The target was a bacterial DUF4160 domain-containing protein, possibly a single domain of it.

Target sequence: MPEICRFLGIVIRMYYRDHEPPHFHAQYGEHEITMEIDSGLVEGKFPRRSLSAVLDWHELRRDELATNWQRARQELPLLPIAPLEN

Starting antibody Fv: VH: QVQLVQSGAEVKKPGASVKVSCKGSGYYSFSNIIHWVRQAPGQRLEWIGEIRAYDGSTKYNQKFKGRVTLTVDISASTAYMELSSLRSEDTAVYYCARYQVYIGARIWGQGTLVTVSS VL: DVVMTQSPLSLPVTPGEPASISCRSSQSLLYDDEYNLLNWYLQKPGQSPQLLIYGADLRASGVPDRFSGSGSGTDFTLKISRVEAEDVGVYYCMQSLQLPLTFGQGTKVEIK

Modelled complex:
Amino acid sequence: MPEICRFLGIVIRMYYRDHEPPHFHAQYGEHEITMEIDSGLVEGKFPRRSLSAVLDWHELRRDELATNWQRARQELPLLPIAPLEN
Amino acid sequence: QVQLVQSGAEVKKPGASVKVSCKGSGYYSFSNIIHWVRQAPGQRLEWIGEIRAYDGSTKYNQKFKGRVTLTVDISASTAYMELSSLRSEDTAVYYCARYQVYIGARIWGQGTLVTVSS
Amino acid sequence: DVVMTQSPLSLPVTPGEPASISCRSSQSLLYDDEYNLLNWYLQKPGQSPQLLIYGADLRASGVPDRFSGSGSGTDFTLKISRVEAEDVGVYYCMQSLQLPLTFGQGTKVEIK
């Protein structure tokens, strides 16, 4: 389960074989969520500040996340994505 | 930098149709939800509907049911809004916007004025 | 439809002074007991709307910290701590809890 980004104590991962629609996983401590790439829709719970950081990062990196989803479907190595910067 | 560029102003007669385009530019995969919103002169913003570019699925404001059709051409990175059976009260500036469920719309097109007059 | 009601509808302000805009929804906007699905937009003269606040109190990227949002449930407030000339325009609240998405009437902020 490759890590594709890490920032502010949050680890972002994407599975090579995962359910539609396209999404990624974020972990912060004991908390775990999924987020849809094209909408930002969340399943699971994060502390509010950590969720806000993932939402901001998602908006900036949405196109790179979509590219990585396609690479995962083709079983290509996933590319690291730049972290959220202050 | 992602931008949304809309087609130019239109003048139409009542009963006609109009199709407004919304093209994404920059480095862009078109993996988005696009919302359409309008604003009649002196009026509040009014939501028309949304289209999910990934699968073309749509949701419409029932006020426009039967008269609005939203589509996407992924290869052209372009979303379209077609409004039929135009009435004078459809005179408005029409906007497209890239939408995220919790943040809302951060990126907006420049707007397209549609004027319906007899 | 969720009805959004703003007050005041017109707000003349003196530069450097604070401004406050109220938005009330006809039903609670609290989602999952935690998230208020309430946004604030500014539409400057001749421009497209721009996002200021999401989640009732979260400042969008690039928005100056003189803008702040507060409230929960049905009652929400946008504050500008010190109004600048560039802040003139019409401010809209919008709910995204249920379709159709609905906006308030707008509050026109202008320099007096």
């Amino acid at each position: 389960m490759p890590e594709i980004c890490r920032f502010l104590g949050i680890v972002i991962r994407m599975y090579y074989r995962d359910h539609e629609p396209p999404h990624f996983h974020a972990q912060y401590g004991e908390h775990e969520i999924t987020m849809e790439i094209d909408s930002g829709l969340v399943e699971g719970k994060f502390p509010r500040r950590s969720l806000s950081a993932v939402l901001d990062w998602h908006e900036l990196r949405r196109d790179e996340l979509a590219t990585n989803w396609q690479r995962a479907r083709q079983e290509l190595p996933l590319l690291p994505i730049a972290p959220l910067e202050n | 930098q992602v931008q949304l560029v809309q087609s130019g102003a239109e003048v139409k007669k009542p009963g006609a149709s109009v199709k407004v385009s919304c093209k994404g530019s920059g480095y862009y995969s078109f993996s988005n939800i696009i919302h359409w919103v309008r604003q009649a002169p002196g009026q509040r913003l009014e939501w028309i509907g949304e289209i999910r570019a990934y699968d073309g699925s749509t949701k419409y404001n029932q006020k426009f049911k039967g008269r609005v059709t939203l589509t996407v051409d992924i290869s052209a990175s372009t979303a379209y809004m077609e409004l039929s059976s135009l009435r004078s009260e459809d005179t408005a500036v029409y906007y497209c916007a890239r939408y995220q469920v919790y943040i809302g719309a951060r990126i907006w097109g420049q707007g397209t004025l549609v004027t319906v007059s007899s | 439809d969720v009805v959004m009601t703003q007050s005041p509808l017109s707000l003349p302000v003196t530069p450097g002074e604070p401004a406050s805009i109220s938005c009330r929804s006809s039903q609670s906007l609290l989602y999952d007991d935690e998230y208020n699905l309430l946004n604030w937009y500014l539409q400057k003269p001749g421009q497209s709307p721009q996002l200021l606040i999401y989640g009732a109190d979260l400042r969008a990227s690039g928005v100056p910290d003189r803008f702040s949002g507060s409230g929960s449930g049905t009652d929400f407030t946008l504050k500008i701590s010190r109004v600048e000339a560039e802040d003139v325009g019409v401010y809209y609240c919008m709910q995204s809890l249920q379709l159709p998405l609905t906006f308030g009437q707008g509050t026109k902020v202008e320099i007096k």

The site combined a strand-and-loop stretch of the target, from Glu36 to Lys45, with a helical face from Arg48 to Gln70 and the loop around Pro22. Numbering is sequential along each chain and follows no antibody scheme. All structures and changes in binding were computed, and none was measured.

## Mutant 1: heavy-chain Tyr99Asp

Aspartate replaced a CDR-H3 tyrosine that only grazed target Asp38 and Arg62. The mutant ranked worse than the start, which remained the working design. No reliable pose emerged, and the tyrosine's faint contacts did not explain the loss.

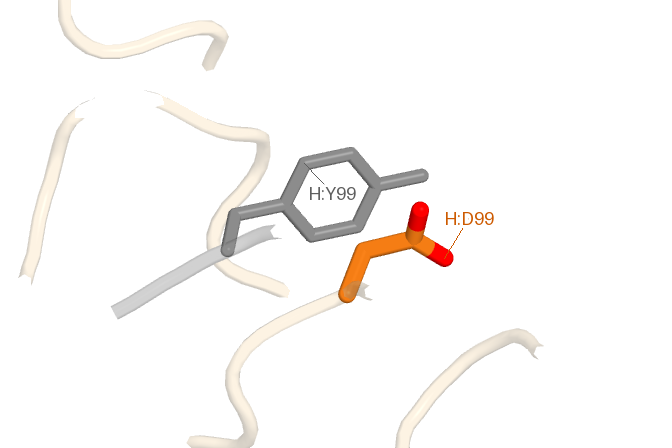
Heavy-chain Tyr99Asp, with the old side chain gray and the new one orange; target residues, blue in the close-ups, are too distant to appear here. In every panel, a dashed line is a polar contact in that particular model; the text follows the consensus of the predictions, so the two can differ.

## Mutant 2: light-chain Gly55Tyr

Gly55 in CDR-L2, whose backbone hydrogen-bonded to target Arg48, became tyrosine. Predicted affinity was lower. The complex could not be modelled with confidence, perhaps because a large ring did not fit where the backbone approached the target so closely.

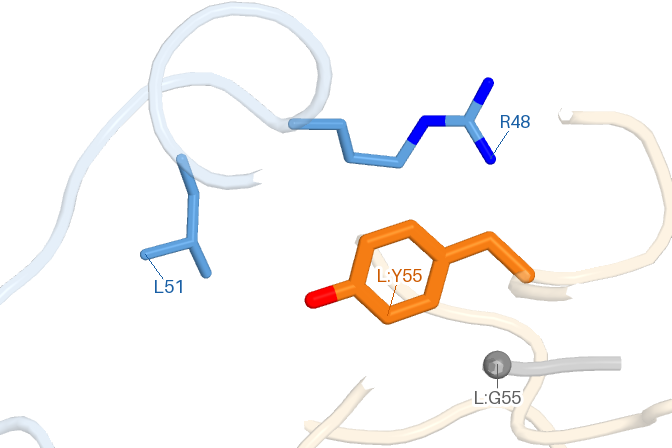
Light-chain Gly55Tyr beside target Arg48 and Leu51.

## Mutant 3: heavy-chain Tyr102Ala

Tyr102 in CDR-H3 lay against target Gly40, Leu41, Val42 and Leu55. Its alanine replacement underperformed in silico and gave no trustworthy pose. A methyl group probably could not cover the hydrophobic patch that the ring had spanned between strand and helix.

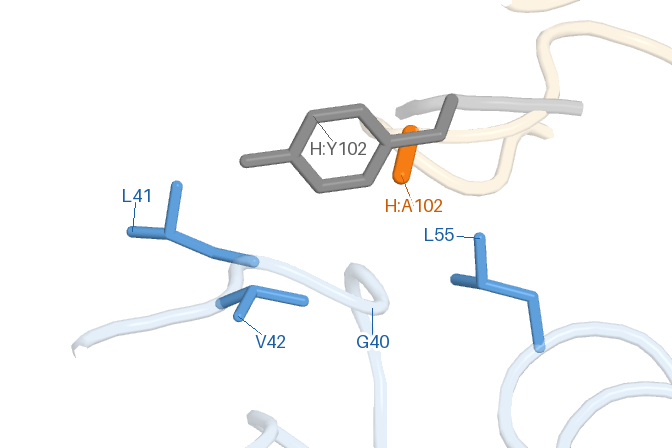
Heavy-chain Tyr102Ala with target Gly40, Leu41, Val42 and Leu55.

## Mutant 4: heavy-chain Arg98Tyr

Tyrosine replaced Arg98 in CDR-H3, which formed a salt bridge with target Glu59, hydrogen-bonded to its backbone and rested against target Arg62 despite their like charges. The mutant scored below the working design. Its pose was uncertain, but losing the salt bridge likely cost more than any relief from repulsion gave back.

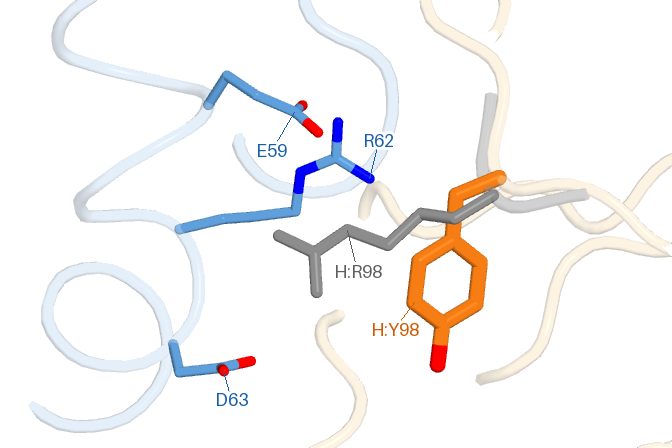
Heavy-chain Arg98Tyr, laid onto the earlier design's pose, with target Glu59, Arg62 and Asp63.

## Mutant 5: heavy-chain Gln100Asn

Gln100 in CDR-H3 touched target Gly40 and His58, and hydrogen-bonded to His58 and the backbone of target Leu55. With asparagine there, the design was inferior by the score. No dependable pose was found. An amide held on a side chain one methylene shorter may have failed to reach those partners.

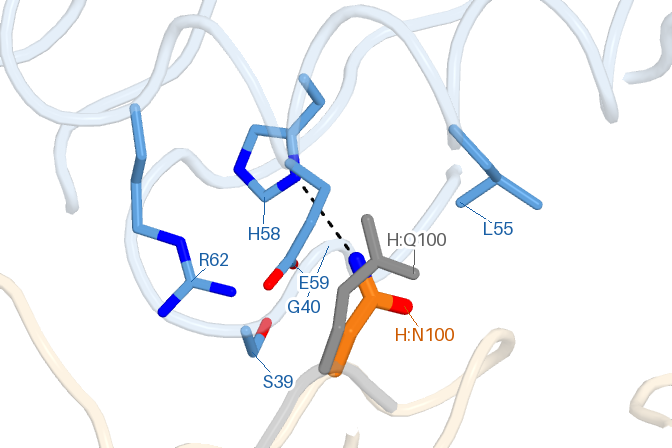
Heavy-chain Gln100Asn among target residues including Gly40, Leu55 and His58.

## Mutant 6: light-chain Leu58Phe

Leu58 in CDR-L2, which leaned on target Arg48, became phenylalanine. The mutant ranked better and became the working design. The ring contacted both Arg48 and Ser52 of the target, and heavy-chain Tyr102 gained a hydrogen bond to the backbone of target Val42. A broad aromatic face plausibly covered the arginine and its helix more fully.

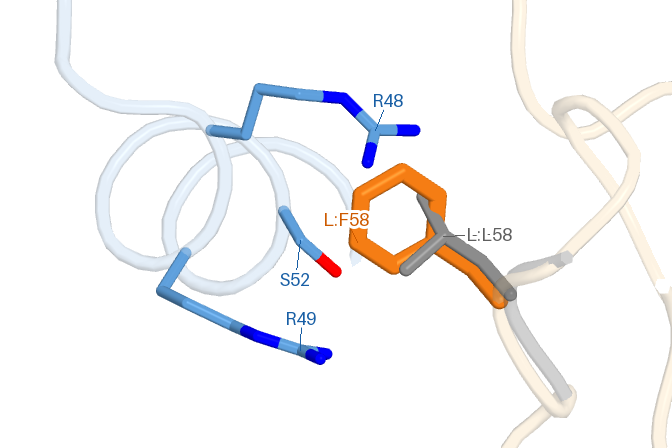
Light-chain Leu58Phe with target Arg48, Arg49 and Ser52.

## Mutant 7: heavy-chain Ala53Pro

Proline replaced Ala53, a CDR-H2 residue with no lasting target contact. Predicted affinity was essentially unchanged, so alanine stayed. Proline also remained clear of the target, and a new hydrogen bond between heavy-chain Ser31 and target Asp63 brought no evident advantage.

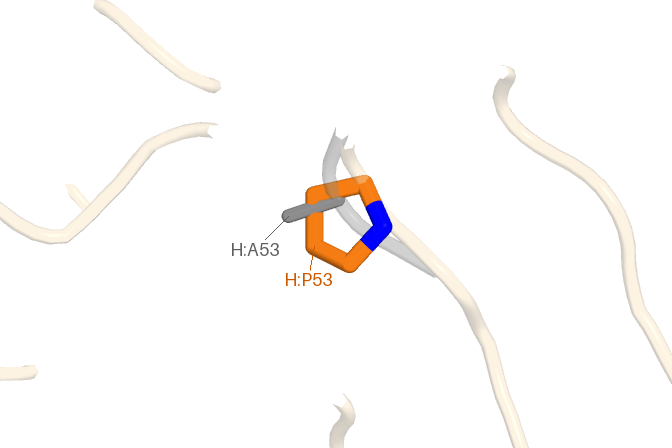
Heavy-chain Ala53Pro, with no target residue near enough to draw.

## Mutant 8: heavy-chain Ile103Glu

Ile103 in CDR-H3, which sat against target Leu55, was changed to glutamate. This ranked worse than the working design and left the binding mode unresolved. A carboxylate was probably a poor match for a leucine flanked by the acidic target residues Asp56 and Glu59.

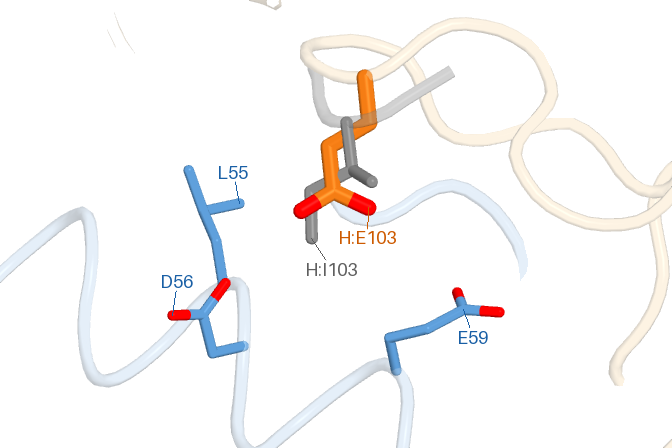
Heavy-chain Ile103Glu near target Leu55, Asp56 and Glu59.

## Mutant 9: heavy-chain Tyr28Phe

This replacement removed the hydroxyl from a CDR-H1 residue that made no consistent target contact. The mutant outperformed the working design in silico and was carried forward. Phe28 did not engage the target either, but heavy-chain Phe30 now met target Pro22 and Trp69, and heavy-chain Ser31 hydrogen-bonded to target Asp63. The benefit may have come indirectly, from how the loop settled.

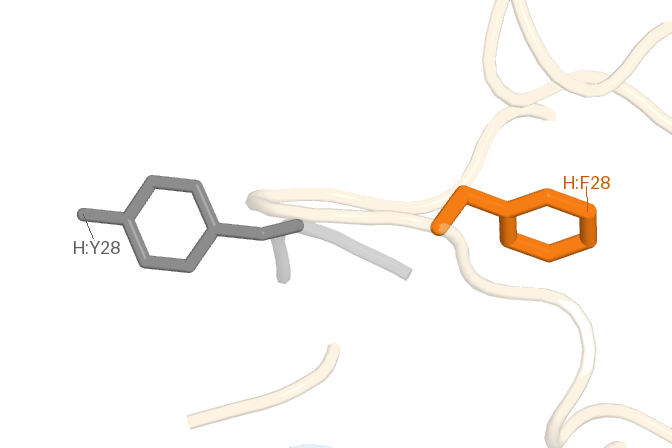
Heavy-chain Tyr28Phe, with the old binder laid onto the new pose and no target residue within drawing range.

## Mutant 10: heavy-chain Tyr102Gly

Glycine removed the side chain that covered target Gly40, Leu41, Val42 and Leu55. Predicted affinity was far lower, and no credible pose emerged. As with alanine, the hydrophobic patch was presumably left uncovered, and glycine may also have loosened the loop.

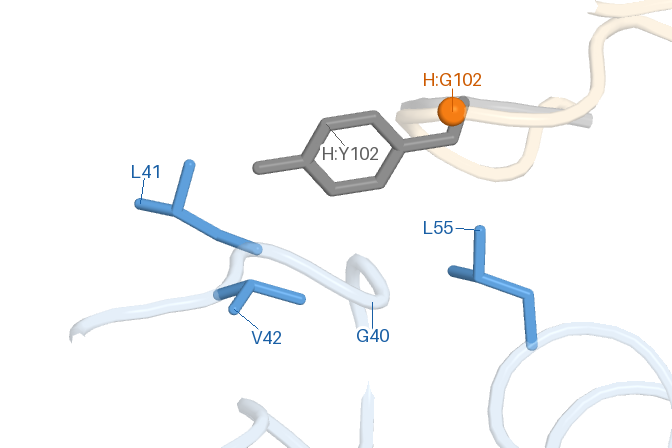
Heavy-chain Tyr102Gly with target Gly40, Leu41, Val42 and Leu55.

## Mutant 11: heavy-chain Val101Gln

Glutamine replaced Val101 in CDR-H3, which touched target Ser39 and hydrogen-bonded with it backbone to backbone. The mutant scored about level with the working design and was not kept. In a shifted pose, Gln101 contacted target Leu41 and hydrogen-bonded to the backbone of target Val42. Heavy-chain Arg106 gained a salt bridge to target Glu59, while CDR-H1 lost contacts with target Asp63, Ala66 and Trp69. Gains and losses apparently cancelled.

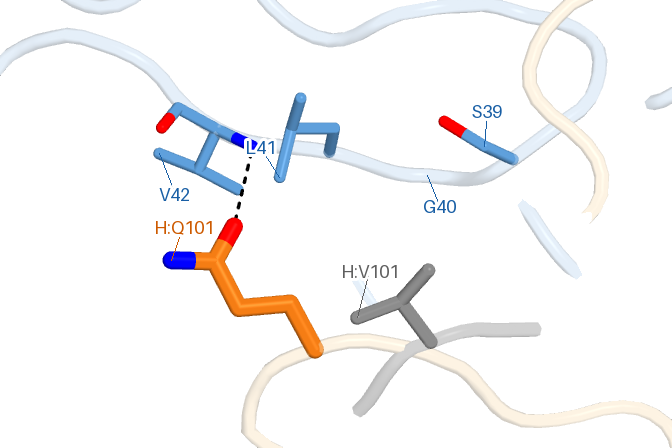
Heavy-chain Val101Gln alongside target Ser39, Gly40, Leu41 and Val42.

## Mutant 12: heavy-chain Ser31Asp

Ser31 in CDR-H1 hydrogen-bonded to target Asp63 and met target Arg62 through packing and a backbone hydrogen bond. Its aspartate replacement was inferior by the score. Asp31 kept the Arg62 contacts, reached target Ala66 and bonded to the Asp63 backbone, but put its charge close to that residue's carboxylate. Heavy-chain Arg98 also lost its bonds to target Glu59. Repulsion and that loss probably outweighed the added packing.

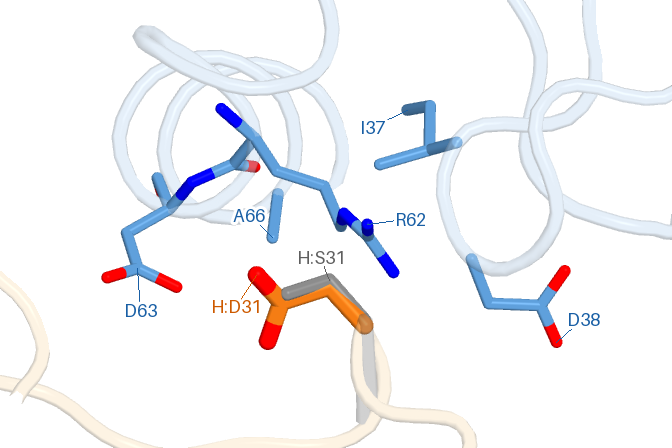
Heavy-chain Ser31Asp among target residues including Arg62, Asp63 and Ala66.

## Mutant 13: heavy-chain Tyr54Arg and light-chain Tyr35Phe

Heavy-chain Tyr54 in CDR-H2, which hydrogen-bonded to target Glu20 and lay on target Pro22, became arginine. Light-chain Tyr35 in CDR-L1, which touched target Leu51, became phenylalanine. The pair scored above the working design, and both were kept.

Arg54 retained the Pro22 contact and formed a salt bridge with target Asp38, while Phe35 rested on target Leu55. Elsewhere, heavy-chain Ser31, Gln100 and Val101 gained packing contacts and heavy-chain Phe30 lost some. Charge pairing and hydrophobic fit were both plausible causes, but neither replacement was tested alone.

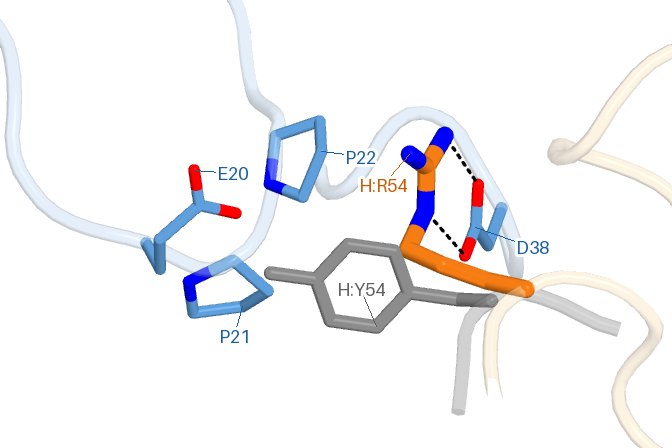
Heavy-chain Tyr54Arg with target Glu20, Pro21, Pro22 and Asp38.

## Mutant 14: heavy-chain Tyr99Asp

Aspartate was tried again at Tyr99, whose backbone now hydrogen-bonded to target Arg62. The mutant ranked far worse and could not be placed reliably on the target. Aspartate could in principle make the same backbone bond, so both results here suggested that the tyrosine supported the shape of CDR-H3, or that a negative charge was poorly tolerated.

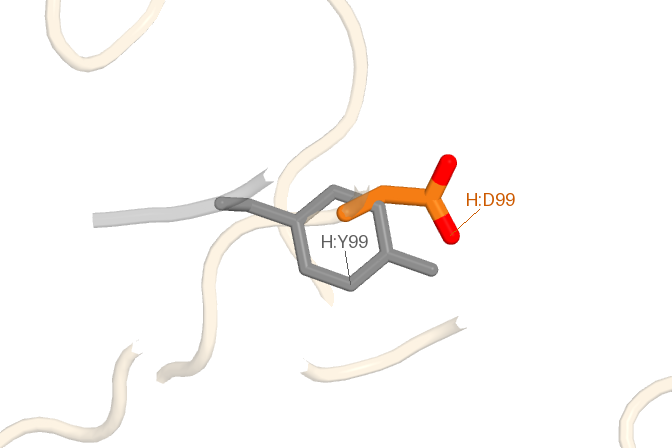
Heavy-chain Tyr99Asp, with no target residue close enough to show.

## Mutant 15: light-chain Leu101Pro

Leu101 in CDR-L3, which had no persistent target contact, became proline. Predicted affinity was higher, making this the working design. Proline did not engage the target either, so the contacts offered no explanation, though it may have stiffened the loop.

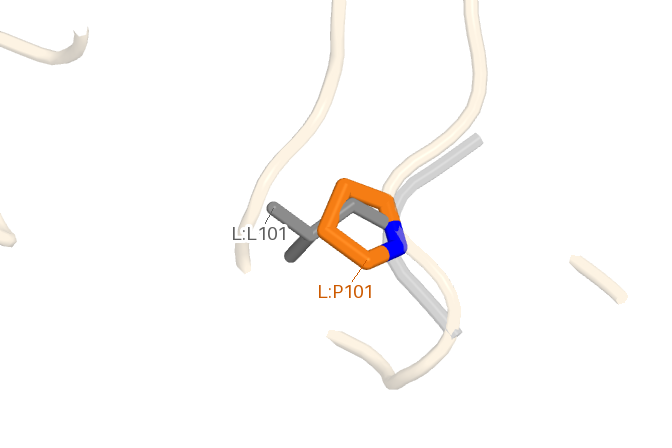
Light-chain Leu101Pro, with the target too distant to draw.

## Mutant 16: heavy-chain Arg98Gly and Tyr102Thr

Glycine replaced Arg98, by now salt-bridged to target Glu59 and Asp63. Threonine replaced Tyr102, which covered target Gly40, Leu41, Val42 and Leu55. The mutant scored far below the working design. Gly98 made no stable contact, while Thr102 only touched Leu55 and hydrogen-bonded to the Gly40 backbone. Heavy-chain Arg52 also lost its salt bridge to target Glu36. Earlier results at both positions suggested that each replacement hurt, though their shares could not be separated.

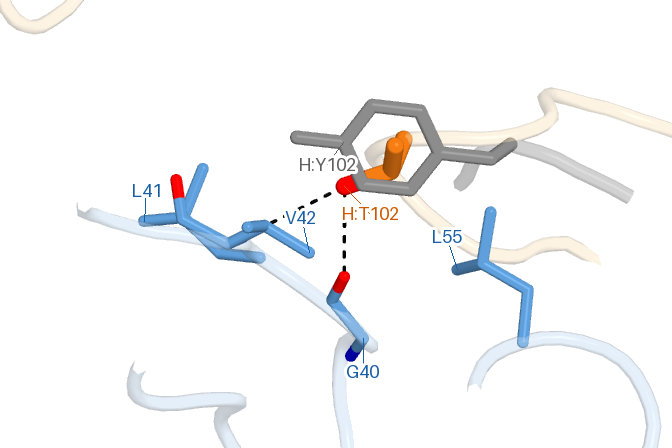
Heavy-chain Tyr102Thr with target Gly40, Leu41, Val42 and Leu55.

## Mutant 17: light-chain Glu34Asp

Glu34 in CDR-L1, which lay against target Lys45 in a salt bridge, was shortened to aspartate. The ranking hardly moved, and glutamate was retained. Asp34 lost the bridge, and its backbone hydrogen-bonded to target Arg48. Either the new bond compensated or the bridge had contributed little.

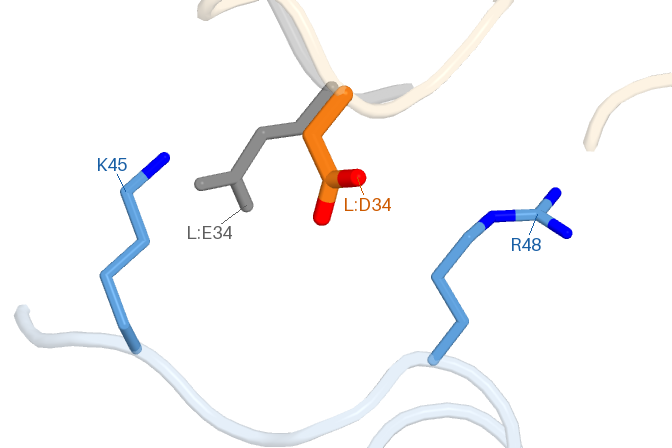
Light-chain Glu34Asp near target Lys45 and Arg48.

## The resulting design

The best design was mutant 15, which ranked far better than the start and had a confidently predicted interface. It carried heavy-chain Tyr28Phe and Tyr54Arg with light-chain Tyr35Phe, Leu58Phe and Leu101Pro.

Final sequence: VH: QVQLVQSGAEVKKPGASVKVSCKGSGYFSFSNIIHWVRQAPGQRLEWIGEIRARDGSTKYNQKFKGRVTLTVDISASTAYMELSSLRSEDTAVYYCARYQVYIGARIWGQGTLVTVSS VL: DVVMTQSPLSLPVTPGEPASISCRSSQSLLYDDEFNLLNWYLQKPGQSPQLLIYGADFRASGVPDRFSGSGSGTDFTLKISRVEAEDVGVYYCMQSLQLPPTFGQGTKVEIK

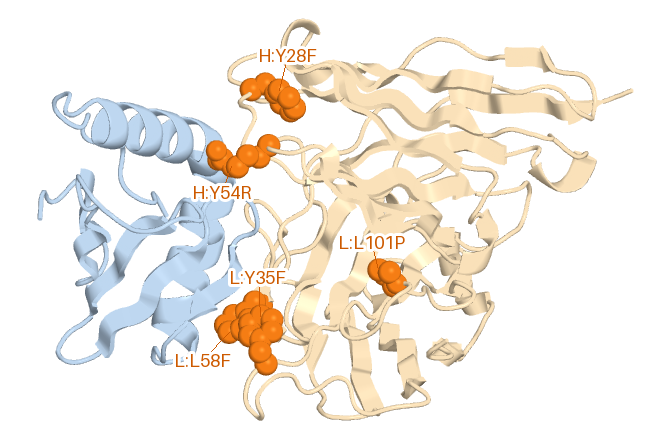
The whole final complex, with the target pale blue, the binder pale orange and the side chains that differ from the start as orange spheres.

## What the predictions favored

Heavy-chain CDR-H3 carried the core of the modelled interface. The predictions favored Arg98 against target Glu59 and Asp63, Tyr99 as a likely loop support, and the reach of Gln100 toward target His58. They also favored the large Tyr102 ring over target Gly40 to Val42, with hydrophobic Ile103 joining it on target Leu55.

Complementary charges surrounded this core. Heavy-chain Arg52 and Arg54 faced target Asp38, light-chain Asp32 and Glu34 faced target Lys45, and light-chain Asp57 faced target Arg48. An aromatic ring at light-chain position 58 was preferred to leucine. Heavy-chain Arg54 and light-chain Phe35 were supported only as a pair, while heavy-chain Phe28 and light-chain Pro101 raised predicted affinity without steady target contacts of their own.

The predictions argued against shrinking heavy-chain Gln100 or Tyr102, giving up heavy-chain Arg98, adding a bulky ring at light-chain Gly55, or placing acidic side chains at heavy-chain positions 31, 99 or 103.